Mutating a nanobody against dTDP-4-dehydrorhamnose 3,5-epimerase

The starting design was a 120-residue nanobody, posed against the edge strands and neighbouring loops of dTDP-4-dehydrorhamnose 3,5-epimerase. All structures and outcomes here were predicted by a model, and none was measured.

Target: MKVAESPLKEVLIIDPNIHGDHRGWFMETYSEASFRKVGINIKFSQDNHSFSSVKGTLRGLHYQTNPKAQTKLVRCTKGSIFDVAVDIREGSPSYGKWFGLELSEDNKKQLLVPKGFAHGFITLTEDAEVQYKVDEFYSPKNDRSIIWDDPTININWPENITPVLSEKDKSAPSLKEAENNFTYGDQ

Starting nanobody: QVQLQESGGGLVQPGGSLRLSCAASGSISDFEYMGWYRQDPGKGRELVALITSRGFTNYAGSVKGRFTISRDNAKNTVYLEMSSLKPEDTAVYYCNALSFGTGDIGERFWGQGTQVTVSS

Modelled complex:
């Protein structure tokens, strides 16, 4: 597998090795040994799977506060999404900055979103499926959101797609008002 | 080895426009993205804009709506159209590209930089 830093230094772009012939392809989507070789020493404890039927389904921006913060390893297994990470660590030189990348069944890329980052995506196709690993269990007490169109973060969502959001995500607080206990330099 | 050459920098008045170009000198058909960073003296490089191979764009919040990044694959060139320029946009602008080559770690390529100065 291959790895690169995104413009948000701790957010990693992962390109898995694909082994193919005339029948199709095989890939290791996660291997502890392969990840360790590139310096990724995360113990994932839960795998999640989502299905979104409507093109333009927007989920996010989501995070869990300490001590239930999550690292996420995200991939799109059917269709295509625009996947986004936002640095929300107080005092970070990239606080409030974001990075987005297409993840699709065709490109097979993954995004590693570390603790201290908010995560979201918008589906670029109908019937999109997303699978992601986390290193911490869901905690309703620590579950938080930031509004998807925050004017300070100012994410460049695809212009030709009308977002469809849950009521919770529509009413999420701004970056300024969100409950957040991440500090740059902490885990 | 791929070389990136920026052009189009210069002195411009506030509110003015510039177009930066970044031409690649080698075969770069497989870049994951190309983009522009800028650097103030004594500070690190900051992302300004990038464009992925599929045409998705990222912009720094401070330039969204004023700057437009585009890619011409036939010319192996990336452009940054800068409008409504402000003194705060004064910096050295660097072209950047990311490739997943043959190694385990992706390779970054940088241009030499082009100066943009916004002042009266």
């Amino acid at each position: 597998m291959k790895v690169a830093e995104s413009p948000l230094k701790e957010v990693l772009i992962i390109d898995p090795n694909i082994h193919g012939d005339h029948r199709g392809w095989f890939m290791e989507t996660y291997s502890e040994a392969s990840f360790r070789k590139v310096g990724i020493n995360i113990k994932f404890s839960q795998d999640n799977h989502s299905f979104s039927s409507v093109k333009g389904t927007l989920r996010g921006l989501h995070y869990q506060t300490n001590p239930k913060a999550q690292t996420k390893l995200v991939r799109c297994t059917k269709g295509s999404i625009f996947d986004v990470a936002v640095d929300i660590r107080e005092g970070s030189p990239s606080y409030g900055k974001w990075f987005g990348l297409e993840l699709s069944e065709d490109n097979k890329k993954q995004l590693l979103v570390p603790k201290g980052f908010a995560h979201g995506f918008i589906t670029l196709t109908e019937d999109a499926e997303v699978q992601y690993k986390v290193d911490e269990f869901y905690s309703p007490k620590n579950d938080r959101s930031i509004i998807w169109d925050d004017p300070t973060i100012n994410i460049n969502w695809p212009e030709n797609i009308t977002p469809v959001l849950s009521e919770k995500d529509k009413s999420a607080p701004s970056l300024k008002e969100a409950e957040n206990n991440f500090t740059y330099g902490d885990q | 080895q791929v070389q990136l050459q920026e052009s189009g920098g210069g002195l411009v008045q506030p509110g003015g426009s510039l177009r930066l170009s970044c031409a690649a000198s080698g075969s770069i058909s497989d870049f994951e993205y190309m983009g522009w960073y800028r650097q103030d003296p004594g500070k690190g490089r900051e992302l300004v804009a990038l464009i992925t191979s599929r045409g998705f764009t990222n912009y720094a919040g401070s330039v969204k709506g004023r700057f437009t990044i585009s890619r011409d694959n036939a010319k192996n060139t990336v452009y940054l159209e800068m409008s409504s320029l402000k003194p705060e946009d004064t910096a050295v602008y660097y072209c950047n590209a990311l490739s997943f080559g043959t190694g385990d770690i992706g390779e970054r390529f940088w241009g030499q930089g082009t100066q943009v100065t916004v002042s009266s």

Numbering is sequential along each chain, with no antibody scheme. The nanobody's CDR3 ran along the target's N-terminal strand, making backbone hydrogen bonds to Lys2 and Val3. CDR2 covered the target's Trp98 to Glu102 stretch and reached Asn156, while Glu32 in CDR1 formed a salt bridge with target Lys109. Each candidate was built on the best design so far, called the working design.

1. The L50I+N58E variant, modelled with the target, was seemingly a much weaker binder, and it was dropped. In CDR2, Leu50 had rested on the target's Pro7 and Phe99, while Asn58 lay against Trp98 and hydrogen-bonded to the Gly100 backbone. The candidate could not be placed reliably. Glutamate lacks asparagine's hydrogen-bond donor and isoleucine branches closer to the backbone, so either might have fitted poorly.

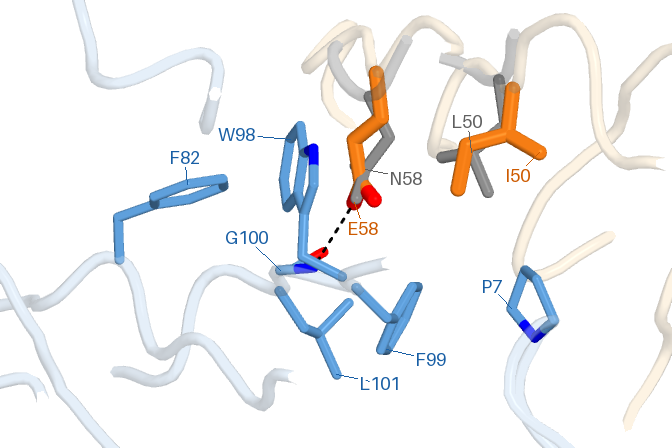
L50I+N58E near target Pro7 and Trp98 to Leu101, with old side chains gray, new ones orange and target residues blue. Throughout, dashed lines are the polar contacts of just the one model drawn; the text follows the consensus of the predictions, so the two can differ.

2. Introduced into the starting design, D30G+D104E+I105Y was a predicted improvement for binding, and it became the working design. In CDR3, the longer Glu104 kept the backbone pairing with target Val3 and added a salt bridge to Lys37. Tyr105 settled against the target's Val3 and Val38, which isoleucine had only grazed. Position 30 in CDR1 made no consistent contact either way. Extra reach in CDR3 probably helped, though no mutation was tested alone.

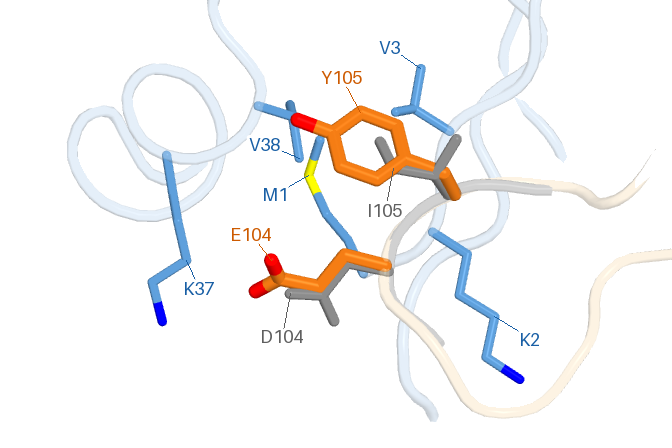
D104E+I105Y with target Val3, Lys37 and Val38.

3. The model estimated that N58Q boosted binding, so it was carried forward. The longer amide moved its hydrogen bond from the target's Gly100 backbone to that of Trp98, and lay against Trp98 and Phe99. Nearby, the nanobody's Tyr59 lost its hold on Trp98 and Asn156, Tyr33 gained contact with Phe99, and framework Lys64 switched its backbone partner from Ile155 to Asn154. Glutamine apparently suited this stretch better, even at the cost of some neighbouring contacts.

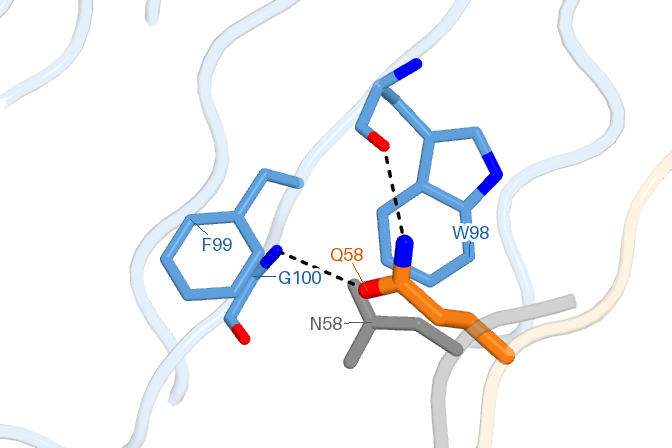
N58Q beside target Trp98, Phe99 and Gly100.

4. When L98F+F100D was evaluated, the result was a far looser predicted binder than the working design, and it was discarded. In CDR3, Leu98 had touched target Ala4, and Phe100 had spread across Lys2, Val3, Ala4, Ile13 and Asp15. No dependable pose emerged. Aspartate would remove that broad ring and put a negative charge near Asp15, although crowding by the nanobody's new Phe98 could also have been responsible.

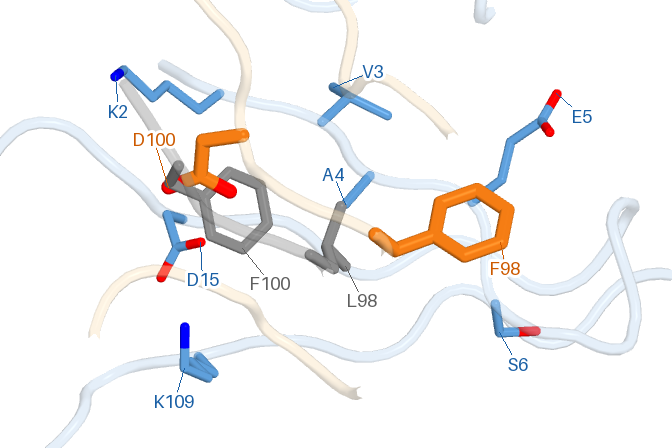
L98F+F100D with target Lys2 to Ser6, Asp15 and Lys109.

5. Modelled in the complex, the F56Y variant seemed about the same as a binder, so phenylalanine stayed. Both rings at this CDR2 position lay against the target's Phe82, Glu102, Leu124 and Pro158. The largely nonpolar patch appeared to tolerate the hydroxyl without gaining anything from it.

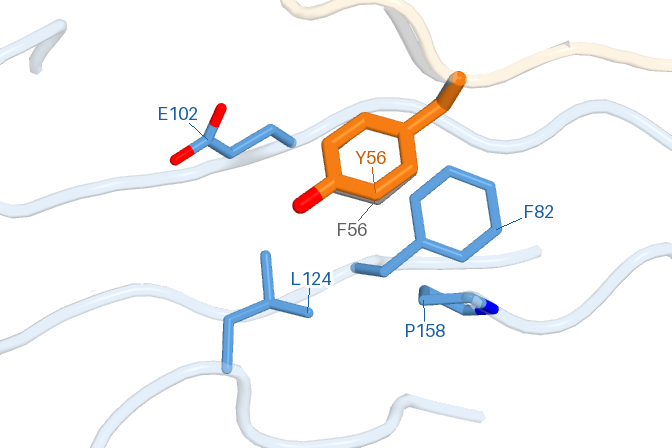
F56Y among target Phe82, Glu102, Leu124 and Pro158.

6. Added to the working design, E32D+L98F+E104D was a large predicted setback and was not kept. The nanobody's Glu32 and Glu104 had formed salt bridges with target Lys109 and Lys37, which shorter aspartates might struggle to reach. The candidate had no trustworthy pose in which to check this. It also shared L98F with candidate 4, making extra bulk beside target Ala4 a suspect, though an unproven one.

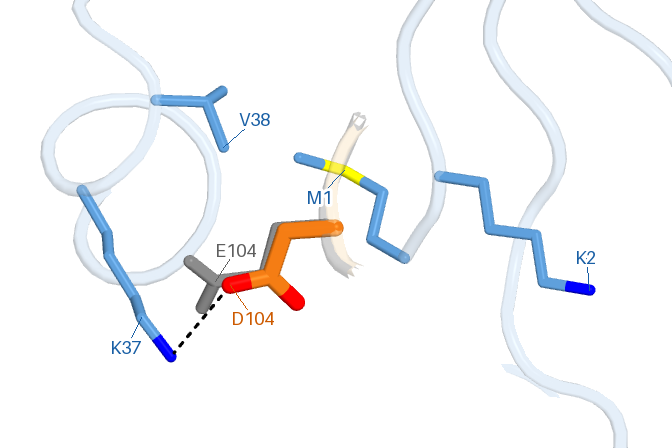
E104D near target Lys37 and Val38.

7. By the model's estimate, R54G+R108Q strengthened binding, and it became the working design. Arg54 in CDR2 had formed a salt bridge with target Glu102, and Arg108 in CDR3 had hydrogen-bonded to the Glu5 backbone. Their replacements only brushed those residues, and the nanobody's Tyr33 lost contact with Phe99. The contacts did not explain the gain, but the two arginines were evidently dispensable in the model.

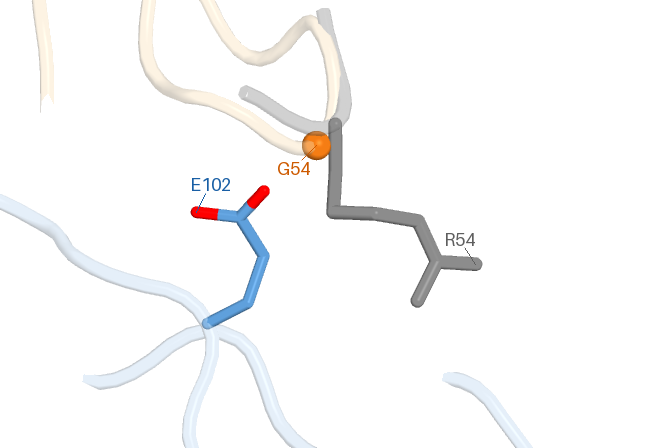
R54G beside target Glu102.

8. Y33V+T52S+G101F came out as a much looser predicted binder than the working design, which was retained. Tyr33 in CDR1 had lain against target Pro7 and Ile13, Thr52 in CDR2 had touched Leu101, and Gly101 in CDR3 had made a backbone hydrogen bond to Lys2. The model found no convincing placement. Two side chains shrank while a flexible glycine became bulky, and any of these could have disturbed the fit.

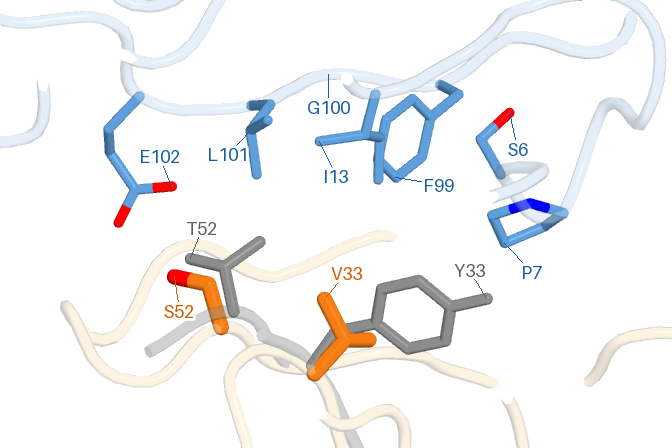
Y33V+T52S, laid onto the earlier design's pose, near target Pro7, Ile13 and Leu101.

9. The Y33I variant was seemingly a weaker binder in the modelled complex and was set aside. Isoleucine kept target Pro7 but touched Phe99 in place of Ile13. The nanobody also lost the contacts of Glu32 with Leu101, Leu47 with Pro7, and Lys64 with the Asn154 backbone. This suggested that tyrosine helped seat the surrounding residues.

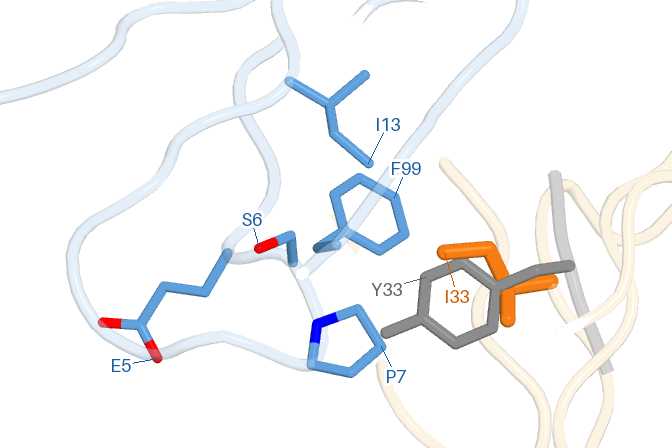
Y33I with target Pro7, Ile13 and Phe99.

10. Placed in the working design, Y33W was a predicted setback for binding, and tyrosine stayed. Tryptophan likewise touched the target's Pro7 and Phe99 and missed Ile13. Since both a smaller and a larger side chain fell short, tyrosine's particular shape probably mattered more than bulk or aromaticity.

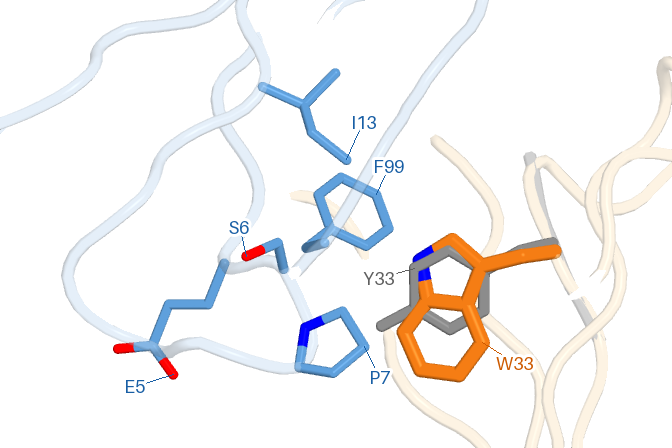
W33 from the Y33W mutation with target Pro7, Ile13 and Phe99.

11. The model estimated that Y33I+E104R+Y105F diminished binding, and it was dropped. Ile33 repeated its shift from target Ile13 to Phe99. Arg104 kept the backbone pairing with Val3 and touched Val38, but its reversed charge ended the salt bridge to Lys37. Phe105 held Val38 and lost Val3. Because Y33I was unfavourable alone, the cost of the CDR3 mutations remained unclear.

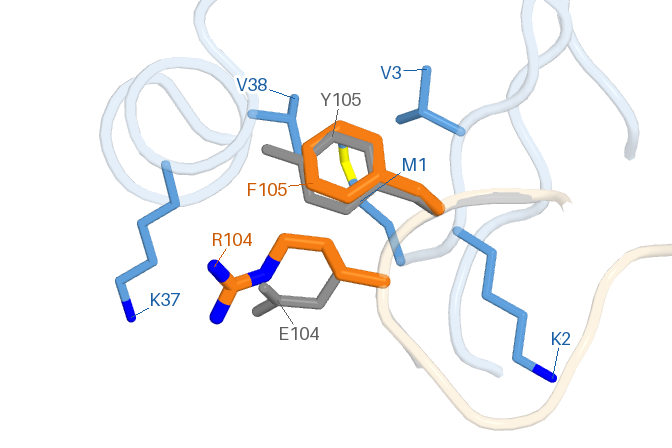
E104R+Y105F with target Val3, Lys37 and Val38.

12. On evaluation, E32F gave a far looser predicted binder than the working design and was rejected. Glu32 had touched target Leu101 and formed a salt bridge with Lys109. Phenylalanine lay against Ile13 and Lys109 but could not pair with the lysine's charge. As this was a single mutation, it was good evidence that nonpolar contact could not replace the acid here.

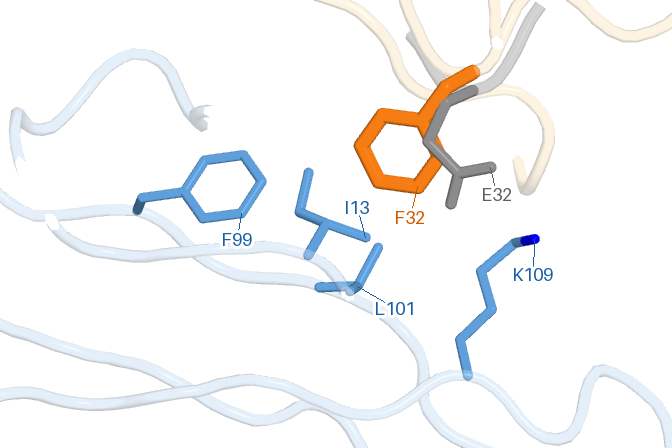
E32F among target Ile13, Leu101 and Lys109.

13. In complex with the target, Y59M+G106E was modelled as a weaker binder, so it was not adopted. Tyr59 in CDR2 had only skimmed target Asn156, and methionine made no lasting contact. Glu106 pressed against Val3 and Ala4, and the backbone pairing of nanobody positions 104 and 106 with Val3 disappeared. Phe100 also left Val3, and Glu32 left Leu101. New backbone bonds from Phe100 and Gly103 to Lys2, and a Phe100 contact with Lys109, apparently did not compensate. The added side chain probably displaced CDR3.

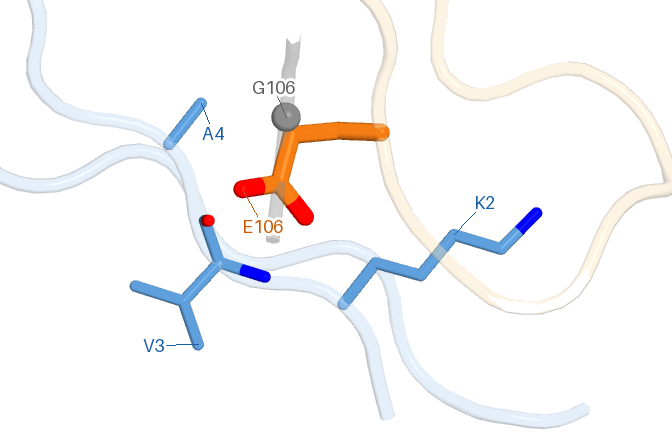
G106E against target Lys2, Val3 and Ala4.

14. Built into the working design, F100Q+G103D+G106D was a major predicted setback and was discarded. It removed the Phe100 ring from the target's Lys2 to Ala4 segment, Ile13 and Asp15. It also put acids in place of Gly103, which had grazed Lys2, and Gly106, which had paired with Val3. The pose was too uncertain to interpret, but the result agreed with candidates 4 and 13.

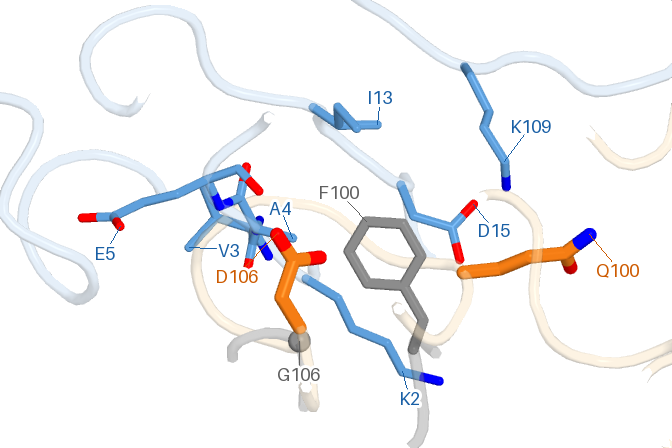
F100Q+G106D, laid onto the earlier design's pose, near target Lys2 to Glu5, Ile13 and Asp15.

15. The model estimated that Y33V sharply reduced binding, and the working design stood. Valine touched only target Phe99, losing both Pro7 and Ile13. The nanobody's Leu47 also left Pro7, and Thr57 lost its hydrogen bonds to Asn156. Valine was probably too short to fill the site, and it could alone have accounted for the outcome of candidate 8.

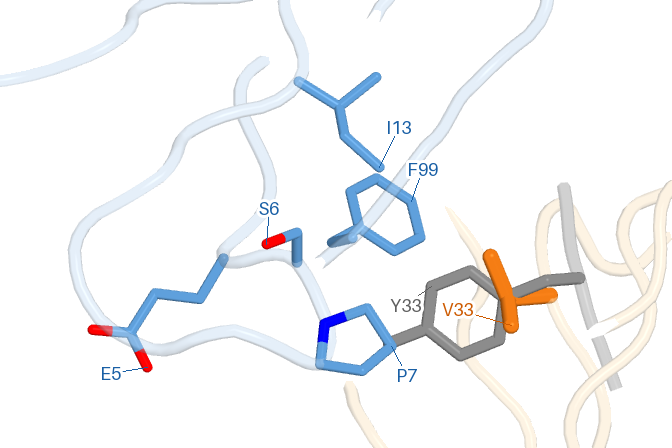
Y33V with target Pro7, Ile13 and Phe99.

The best design overall was candidate 7, carrying D30G+R54G+N58Q+D104E+I105Y+R108Q. It was predicted to bind far better than the start, with a confidently modelled interface.

Final nanobody: QVQLQESGGGLVQPGGSLRLSCAASGSISGFEYMGWYRQDPGKGRELVALITSGGFTQYAGSVKGRFTISRDNAKNTVYLEMSSLKPEDTAVYYCNALSFGTGEYGEQFWGQGTQVTVSS

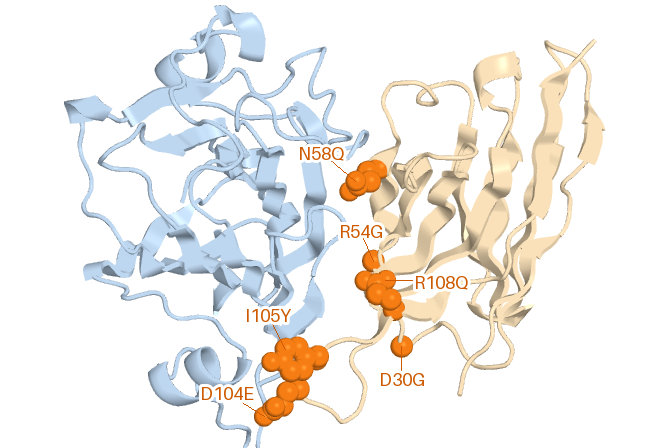
The whole final complex, with the target pale blue, the nanobody pale orange and side chains that differ from the start as orange spheres.

The predictions favored a CDR3 paired backbone to backbone with the target's Lys2 and Val3, with glycines at nanobody positions 101 and 106, Leu98 on Ala4, and Phe100 reaching Ile13. They favored Glu32 opposite target Lys109 and, as part of a combined change, Glu104 opposite Lys37 with Tyr105 on Val3 and Val38. Position 33 did best as tyrosine, spanning Pro7 and Ile13. In CDR2, Gln58 suited the target's Trp98 and Phe99, and either phenylalanine or tyrosine at 56 covered the Phe82 patch, while Thr57 and framework Lys64 held Asn156 and Asn154. Arginines at 54 and 108 were unnecessary. The clearest things to avoid were phenylalanine at 32 and isoleucine, tryptophan or valine at 33. Polar residues at 100, acids at 106 and phenylalanine at 98 also looked unfavourable, though they were only tried in combinations.